Mutations in a minibinder against an Acetobacter phage tail assembly protein

The target is a phage tail assembly protein from Acetobacter.

Target sequence: MSDTSKLTKKDPLADPRVTKNDDGSYTVQLTQSVQLIKDEPPLTSVTLGRVKGRSMVSMLDATGEGSRLEKLLLASADLVGPKGEAFMDNVEASDFLLLIGVASTFLASGQTTGQ

Starting binder sequence: SPPRWSLRRIVRLFDALMAGEKVPELDEGQYRRLAAAAPRIRRKLSSATKADILSEAYEEVDAEAEAEGIKDEEEFMRRFAQRVARKLIEELNS

Predicted structure:
């Protein structure tokens, strides 16, 4: 029963799959687990934290807005390099979109100048 | 199992649309309107708004695909691109 006329009512942080941790990071439960590393348990949740300055530079090098959002998510989740590639190959789209929403909202609340 | 629609293609198509680049999923008129709007999209829309547009466009078209029995990924991507373009223009004009 979503009312699409209320675009500003979307709060990804209020989604029941999203938990705010004591250290200020957010953990998001996946509806479909993601295998990242052969012979290790698949990922069932993603924790989004603060992005390091080196990762922020990588985001600025992104070729487009979707790629920037992707890089933001992967940096926040510490899913860089081959793990990030495996994640993008296997993550369910609705899980990815919730993660993007959380990452965008959570990091933006830190008084960014890119508004 | 892999997602029903290619996420990488969705991200790349969203990138092209946000930049006002020509994509085969849009007709010439849609492309020209979006290309003219691209600087304003970059300047005026927040990351949160862009993420909302991506999510809404995906969810709406995926629901349409389910309701109409659409299995063709090319048709999905055409509808997705058109929905994103429409939402971007509407957001800038609101």
């Amino acid at each position: 029963m979503s009312d699409t006329s209320k675009l500003t009512k979307k709060d990804p942080l209020a989604d029941p799959r999203v938990t705010k941790n004591d250290d200020g990071s957010y953990t998001v439960q996946l509806t479909q687990s993601v295998q990242l590393i052969k012979d290790e348990p698949p990922l069932t949740s993603v924790t989004l934290g603060r992005v390091k300055g080196r990762s922020m530079v990588s985001m600025l090098d992104a070729t487009g807005e979707g790629s920037r959002l992707e890089k933001l998510l992967l940096a926040s989740a510490d899913l860089v390099g081959p793990k990030g590639e495996a994640f993008m190959d296997n993550v369910e789209a609705s899980d990815f979109l919730l993660l993007i929403g959380v990452a965008s909202t959570f990091l933006a609340s830190g008084q960014t100048t890119g508004q | 199992s892999p997602p029903r629609w290619s996420l990488r293609r969705i991200v790349r198509l969203f990138d092209a649309l946000m930049a006002g680049e020509k994509v085969p999923e849009l007709d010439e008129g849609q492309y020209r309107r979006l290309a003219a709007a691209a600087p304003r999209i970059r300047r005026k829309l927040s990351s949160a708004t862009k993420a909302d547009i991506l999510s809404e466009a995906y969810e709406e078209v995926d629901a349409e695909a389910e309701a109409e029995g659409i299995k063709d990924e090319e048709e999905f991507m055409r509808r997705f691109a058109q929905r994103v373009a429409r939402k971007l223009i509407e957001e800038l004009n609101s």

Every structure and outcome here is a computed prediction, not a laboratory measurement.

Q: In trial 1, what does S47->Y + D52->L, both in binder helix 3, do to the starting design?

A: The pair is favored by the calculation and becomes the running best. Binder S47 hydrogen bonds to target R68, whereas the larger Y47 reaches target L69 and L107. Binder D52 only grazes target K10, while L52 rests against target L7 and K9. Nearby, binder E56 gains a hydrogen bond to the backbone of target T8. Better hydrophobic coverage probably helps, though neither mutation can be credited alone.

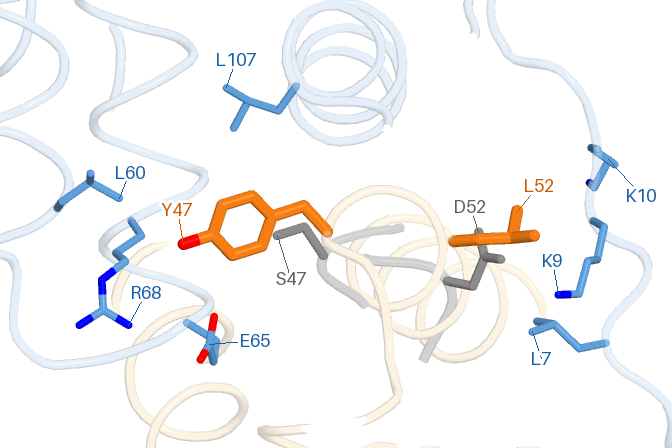
S47->Y + D52->L, with old side chains in gray, new ones in orange, and target L7, K9, K10, L60, E65, R68 and L107 in blue. Only one of the repeated predictions is pictured each time, with dashes for its possible hydrogen bonds; only those that persist from model to model count as bonds in the text.

Q: How does S55->V + E64->N, farther along helix 3, fare in trial 2?

A: It is strongly disfavored, and the running best stands. Serine and valine at binder position 55 both touch target L97, and position 64 has no steady target contact in either form. Binder E56 loses its hydrogen bond to target T8, but the contacts do not clearly explain so large a drop.

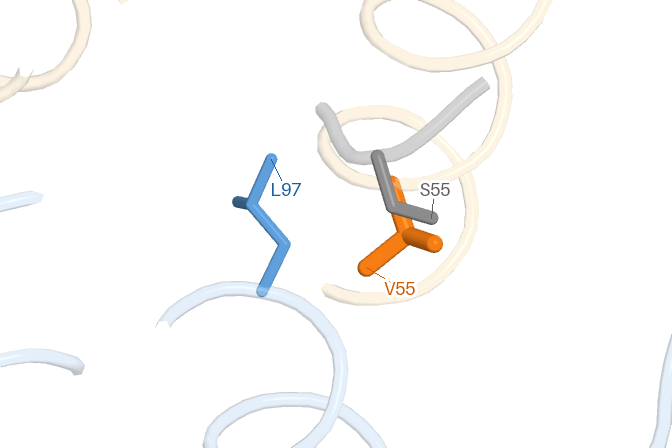
S55->V beside target L97.

Q: Trial 3 makes P3->D in the binder's N-terminal loop. What follows?

A: The mutation is predicted to be highly advantageous and is carried forward. Proline only skims target D89, V91 and E92. Aspartate settles against target E92 and A93 and hydrogen bonds to the A93 backbone, which a proline side chain cannot do. Elsewhere, binder Y47 reaches target L60, and binder R86 and K87 meet target S5. The closer fit apparently outweighs any repulsion from target E92.

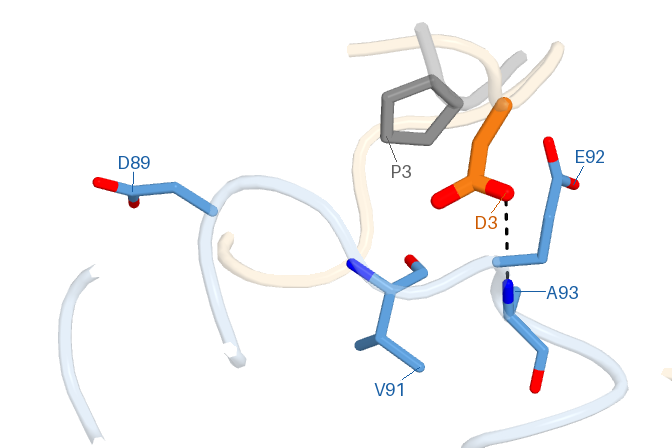
P3->D with target D89, V91, E92 and A93.

Q: What happens in trial 4 with S1->T + L7->F, at the binder's N-terminus and in helix 1?

A: The calculation strongly disfavors the pair, so it is dropped. Binder L7 lies against target M88, A93 and F96; F7 keeps A93 but trades the others for target V91. Position 1 stays at the fringe, and binder D3 loses its hydrogen bond to target A93. The ring may be too bulky for this spot, although its effect is not isolated.

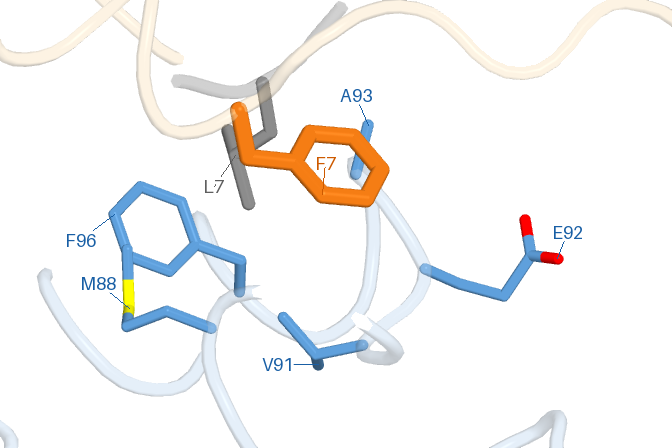
Binder L7->F with target M88, V91, E92, A93 and F96.

Q: Trial 5 combines E56->T + K87->L, in helices 3 and 4. How does it compare?

A: It is predicted to be tolerated, with no real change, and the running best stays. Binder T56 still touches target L7 but lacks the glutamate's hydrogen bonds to target T8. Binder L87 gives up the lysine's hydrogen bond to the target T4 backbone and its contact with target S5. These polar links to the target's N-terminal loop therefore seem dispensable.

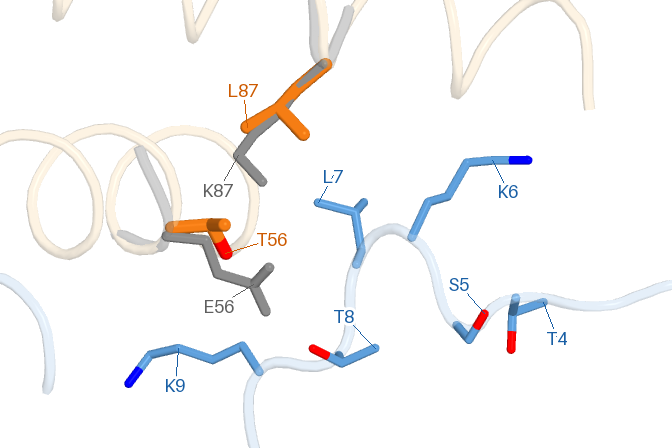
E56->T + K87->L along target residues T4 to K9.

Q: What is the effect of R8->N + Y47->M, in helices 1 and 3, in trial 6?

A: The pair is predicted to be very damaging and is not kept. Binder R8 forms a salt bridge with target D89 and a hydrogen bond to the backbone of target E85, while the short, neutral N8 makes no lasting contact. Binder Y47 lies against target L60 and R68; M47 meets target M59, R68, L69 and L72. Since methionine stays well engaged, the missing arginine is a plausible cause, but both may contribute.

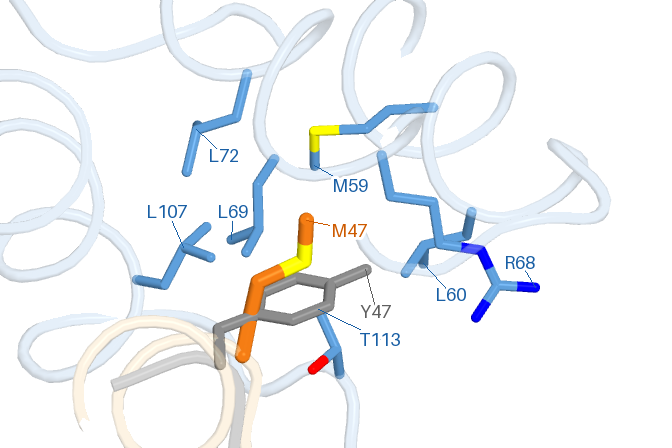
Y47->M among target M59, L60, R68, L69, L72 and L107.

Q: In trial 7, how does the design respond to M18->L + S55->R, in helices 1 and 3?

A: This variant is strongly favored by the calculation and becomes the running best. Binder L18 touches target E65, as methionine does. Binder R55 keeps the serine's contact with target L97, extends to target L98 and forms a salt bridge with target D15, despite the positive target R17 nearby. Binder R8 also gains a salt bridge to target E70, while binder D3 loses its hydrogen bond to target A93. Arginine seems to suit position 55 by laying its long stem over the leucines and bringing its charge to an acid, though the share of M18->L is unknown.

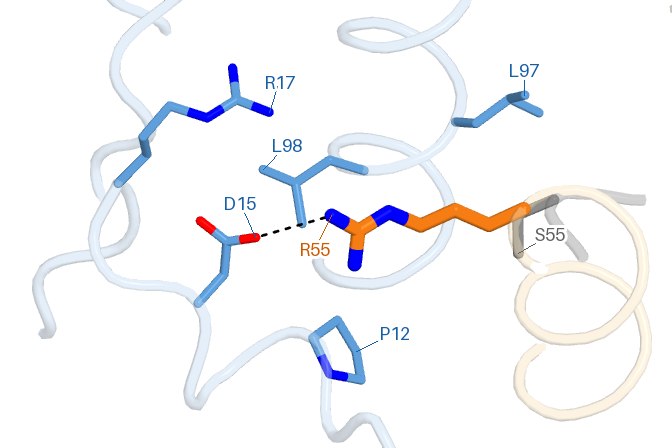
S55->R with target P12, D15, R17, L97 and L98.

Q: Trial 8 makes D15->E + S46->P, in binder helix 1 and the loop before helix 3. What results?

A: The pair is strongly disfavored and set aside. Binder D15 hydrogen bonds to the backbone of target E65, G66 and S67 and to the S67 side chain. These residues begin a helix, where exposed backbone NH groups welcome a carboxylate. Binder E15 touches target G66 and S67 but loses the hydrogen bonds, suggesting that reach matters even when charge is conserved. P46 exchanges a contact with target G110 for a faint one with target Q111 and may add to the cost.

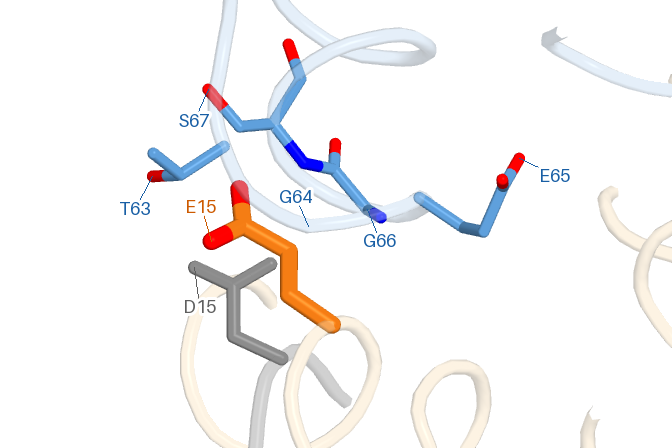
Binder D15->E beside target T63, G64, E65, G66 and S67.

Q: What do the loop mutations S1->Q + K71->D do in trial 9?

A: They are predicted to be tolerated, with no clear gain, so the running best is unchanged. Binder S1 brushes target D89, N90 and V91, and Q1 brushes target E92. Position 71 has no steady target contact with either charge. Both sites are probably too peripheral for these substitutions to matter.

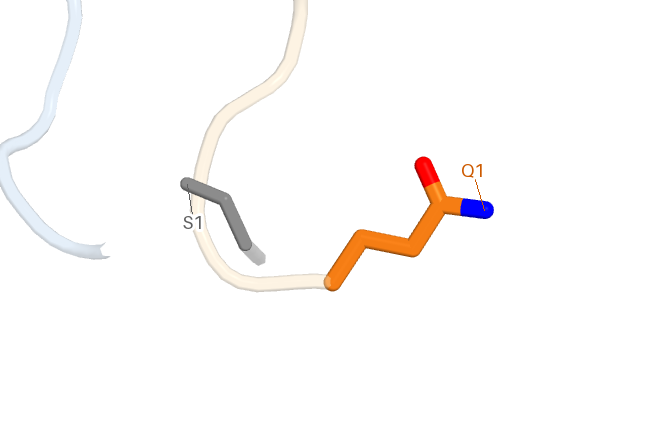
S1->Q, with the old binder laid onto the new pose and no target residue close enough to draw.

Q: How does trial 10 turn out, with D15->T + S94->E in the binder's helix 1 and at its C-terminus?

A: It is predicted to be very damaging and is discarded. Binder T15 keeps hydrogen bonds to the backbone of target G66 and S67, but loses those to the target E65 backbone and S67 side chain. Binder position 94 makes no steady contact before or after. The likeliest reading is that a neutral hydroxyl caps the target helix less well than aspartate.

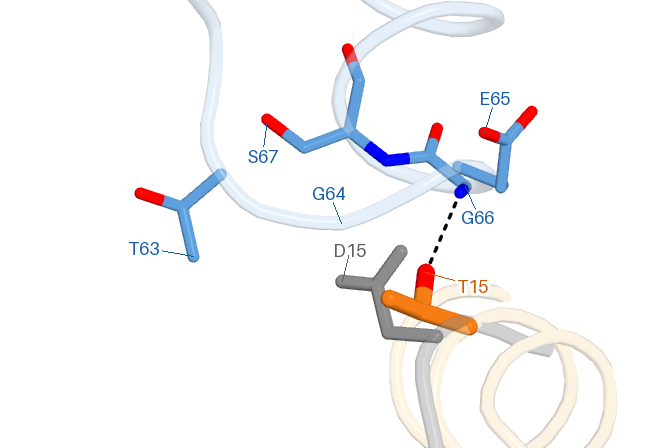
Binder D15->T with target residues T63 to S67.

Q: Trial 11 introduces L7->E + E91->Q in binder helices 1 and 4. What is the outcome?

A: The calculation finds the pair about neutral, and it is not carried forward. Binder E7 retains the leucine's contacts with target M88 and F96, perhaps through its methylene groups, and swaps target A93 for V91. Binder Q91 loses the glutamate's contact with target L7. Position 7 apparently need not be strictly hydrophobic.

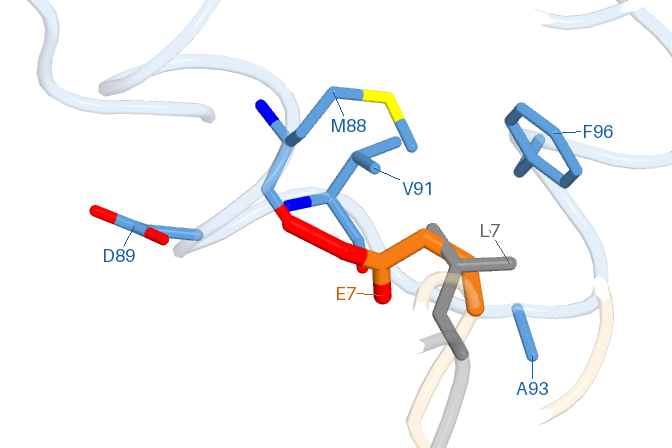
Binder L7->E with target M88, D89, V91, A93 and F96.

Q: What does L54->E, alone in helix 3, do in trial 12?

A: It is strongly disfavored by the calculation, so leucine stays. Binder L54 sits loosely beside target L69, L97 and I100, and E54 makes firmer contact with target L97. Closer is not necessarily better: a carboxylate among hydrophobic side chains probably sheds water without finding a partner. In helix 1, binder V11 and F14 also lose contact with target G66 and E65, respectively.

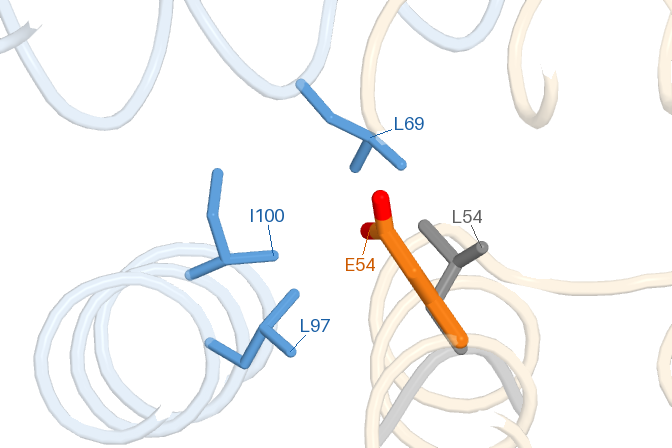
L54->E near target L69, L97 and I100.

Q: In trial 13, what comes of R8->W + E59->Y, in helices 1 and 3?

A: The combination is predicted to be highly damaging, and the running best holds. Binder R8 forms salt bridges with target E70 and D89 and leans on target M88, whereas W8 finds no steady partner. Binder Y59 replaces a salt bridge to target K10 with a contact to target S94. Both mutations remove charge pairing, which the aromatic rings seem unable to replace.

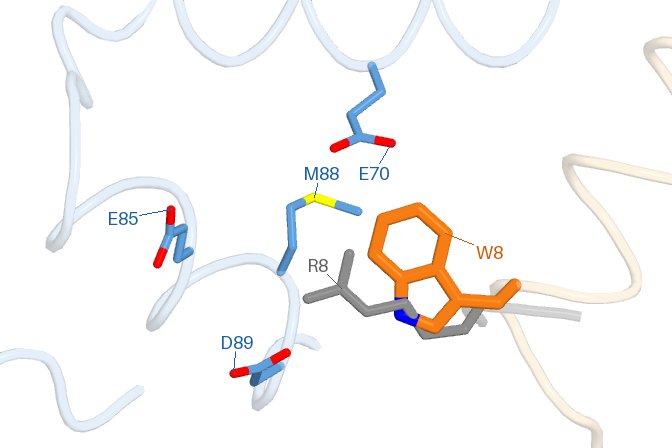
R8->W with target E70, E85, M88 and D89.

Q: Trial 14 makes Y47->D + A51->Y, a turn apart in helix 3. How does it fare?

A: The calculation strongly disfavors it, and neither mutation is kept. In the running best, Y47 spans target L60, E65, R68, L69 and L107 and hydrogen bonds to R68; D47 merely grazes target S104 and L107. Binder A51 touches target I100, and Y51 adds target L69, L72 and S104. The binder shifts, however, and its F14 leaves target E65 and G66. Emptying one site while crowding the next may unseat it.

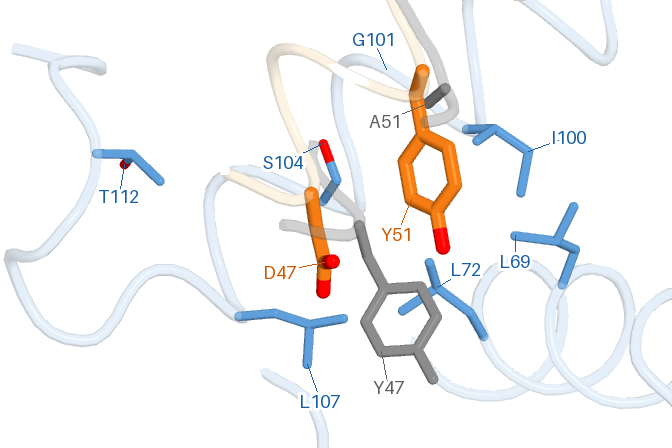
Y47->D + A51->Y with target L69, L72, I100, G101, S104 and L107.

Q: What about L7->S + R42->K, in binder helices 1 and 2, in trial 15?

A: The pair is predicted to be tolerated, about level with the running best, which stays. Binder S7 loses the leucine's contacts with target M88 and A93, but keeps target F96 and hydrogen bonds to the backbone of target V91. That bond may offset the smaller surface. Binder K42 touches target E65 just as arginine does.

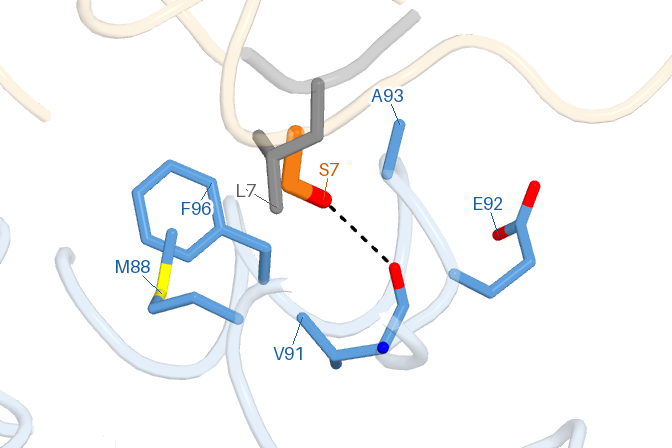
Binder L7->S with target M88, V91, E92, A93 and F96.

Q: In trial 16, how does Y47->W + E56->L, both in helix 3, compare?

A: It is predicted to be very damaging and is not adopted. Binder W47 keeps target R68, L69 and L107, but loses target L60, E65 and the hydrogen bond to R68. Binder L56 meets target K10 instead of target L7 and T8, and binder D15 loses its bond to the target S67 backbone. Because losing the T8 bonds is tolerated in trial 5, tryptophan is the likelier cause, though leucine is not ruled out.

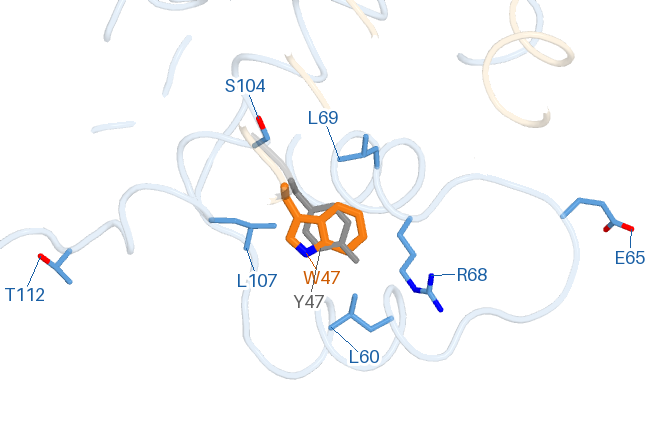
Y47->W among target L60, E65, R68, L69, S104 and L107.

The overall best is the design from trial 7, carrying P3->D + M18->L + S47->Y + D52->L + S55->R. It is strongly favored over the start, and its interface is predicted with confidence.

Final binder sequence: SPDRWSLRRIVRLFDALLAGEKVPELDEGQYRRLAAAAPRIRRKLSYATKALILREAYEEVDAEAEAEGIKDEEEFMRRFAQRVARKLIEELNS

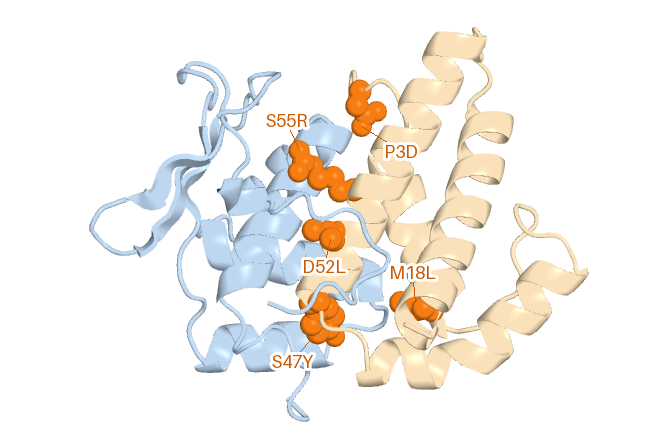
The whole final complex, with the target in pale blue, the binder in pale orange and side chains that differ from the start as orange spheres.

Against this target, the predictions favor an interface carried by binder helices 1 and 3. In helix 1, they favor aspartate at 15 to cap the target helix at E65 to S67, and arginine at 8 to pair with target D89. In helix 3, they favor tyrosine at 47 against target L60, R68, L69 and L107, a hydrophobic residue at 54, and arginine at 55 to cross target L97 and L98 and reach target D15. Aspartate at binder position 3, beside target E92, is strongly preferred to proline. Only positions 3 and 54 are tested alone, so the other preferences are inferred from pairs.

The calculation is more forgiving at binder position 7, where leucine, glutamate and serine all keep contact with target F96, and it tolerates the mutations tried in helix 4. The predictions argue against a negative charge at binder position 54, glutamate or threonine at 15, and replacing R8 or Y47. They also suggest caution with aromatic rings at 7, 51 and 59, where added bulk accompanies the loss of existing contacts.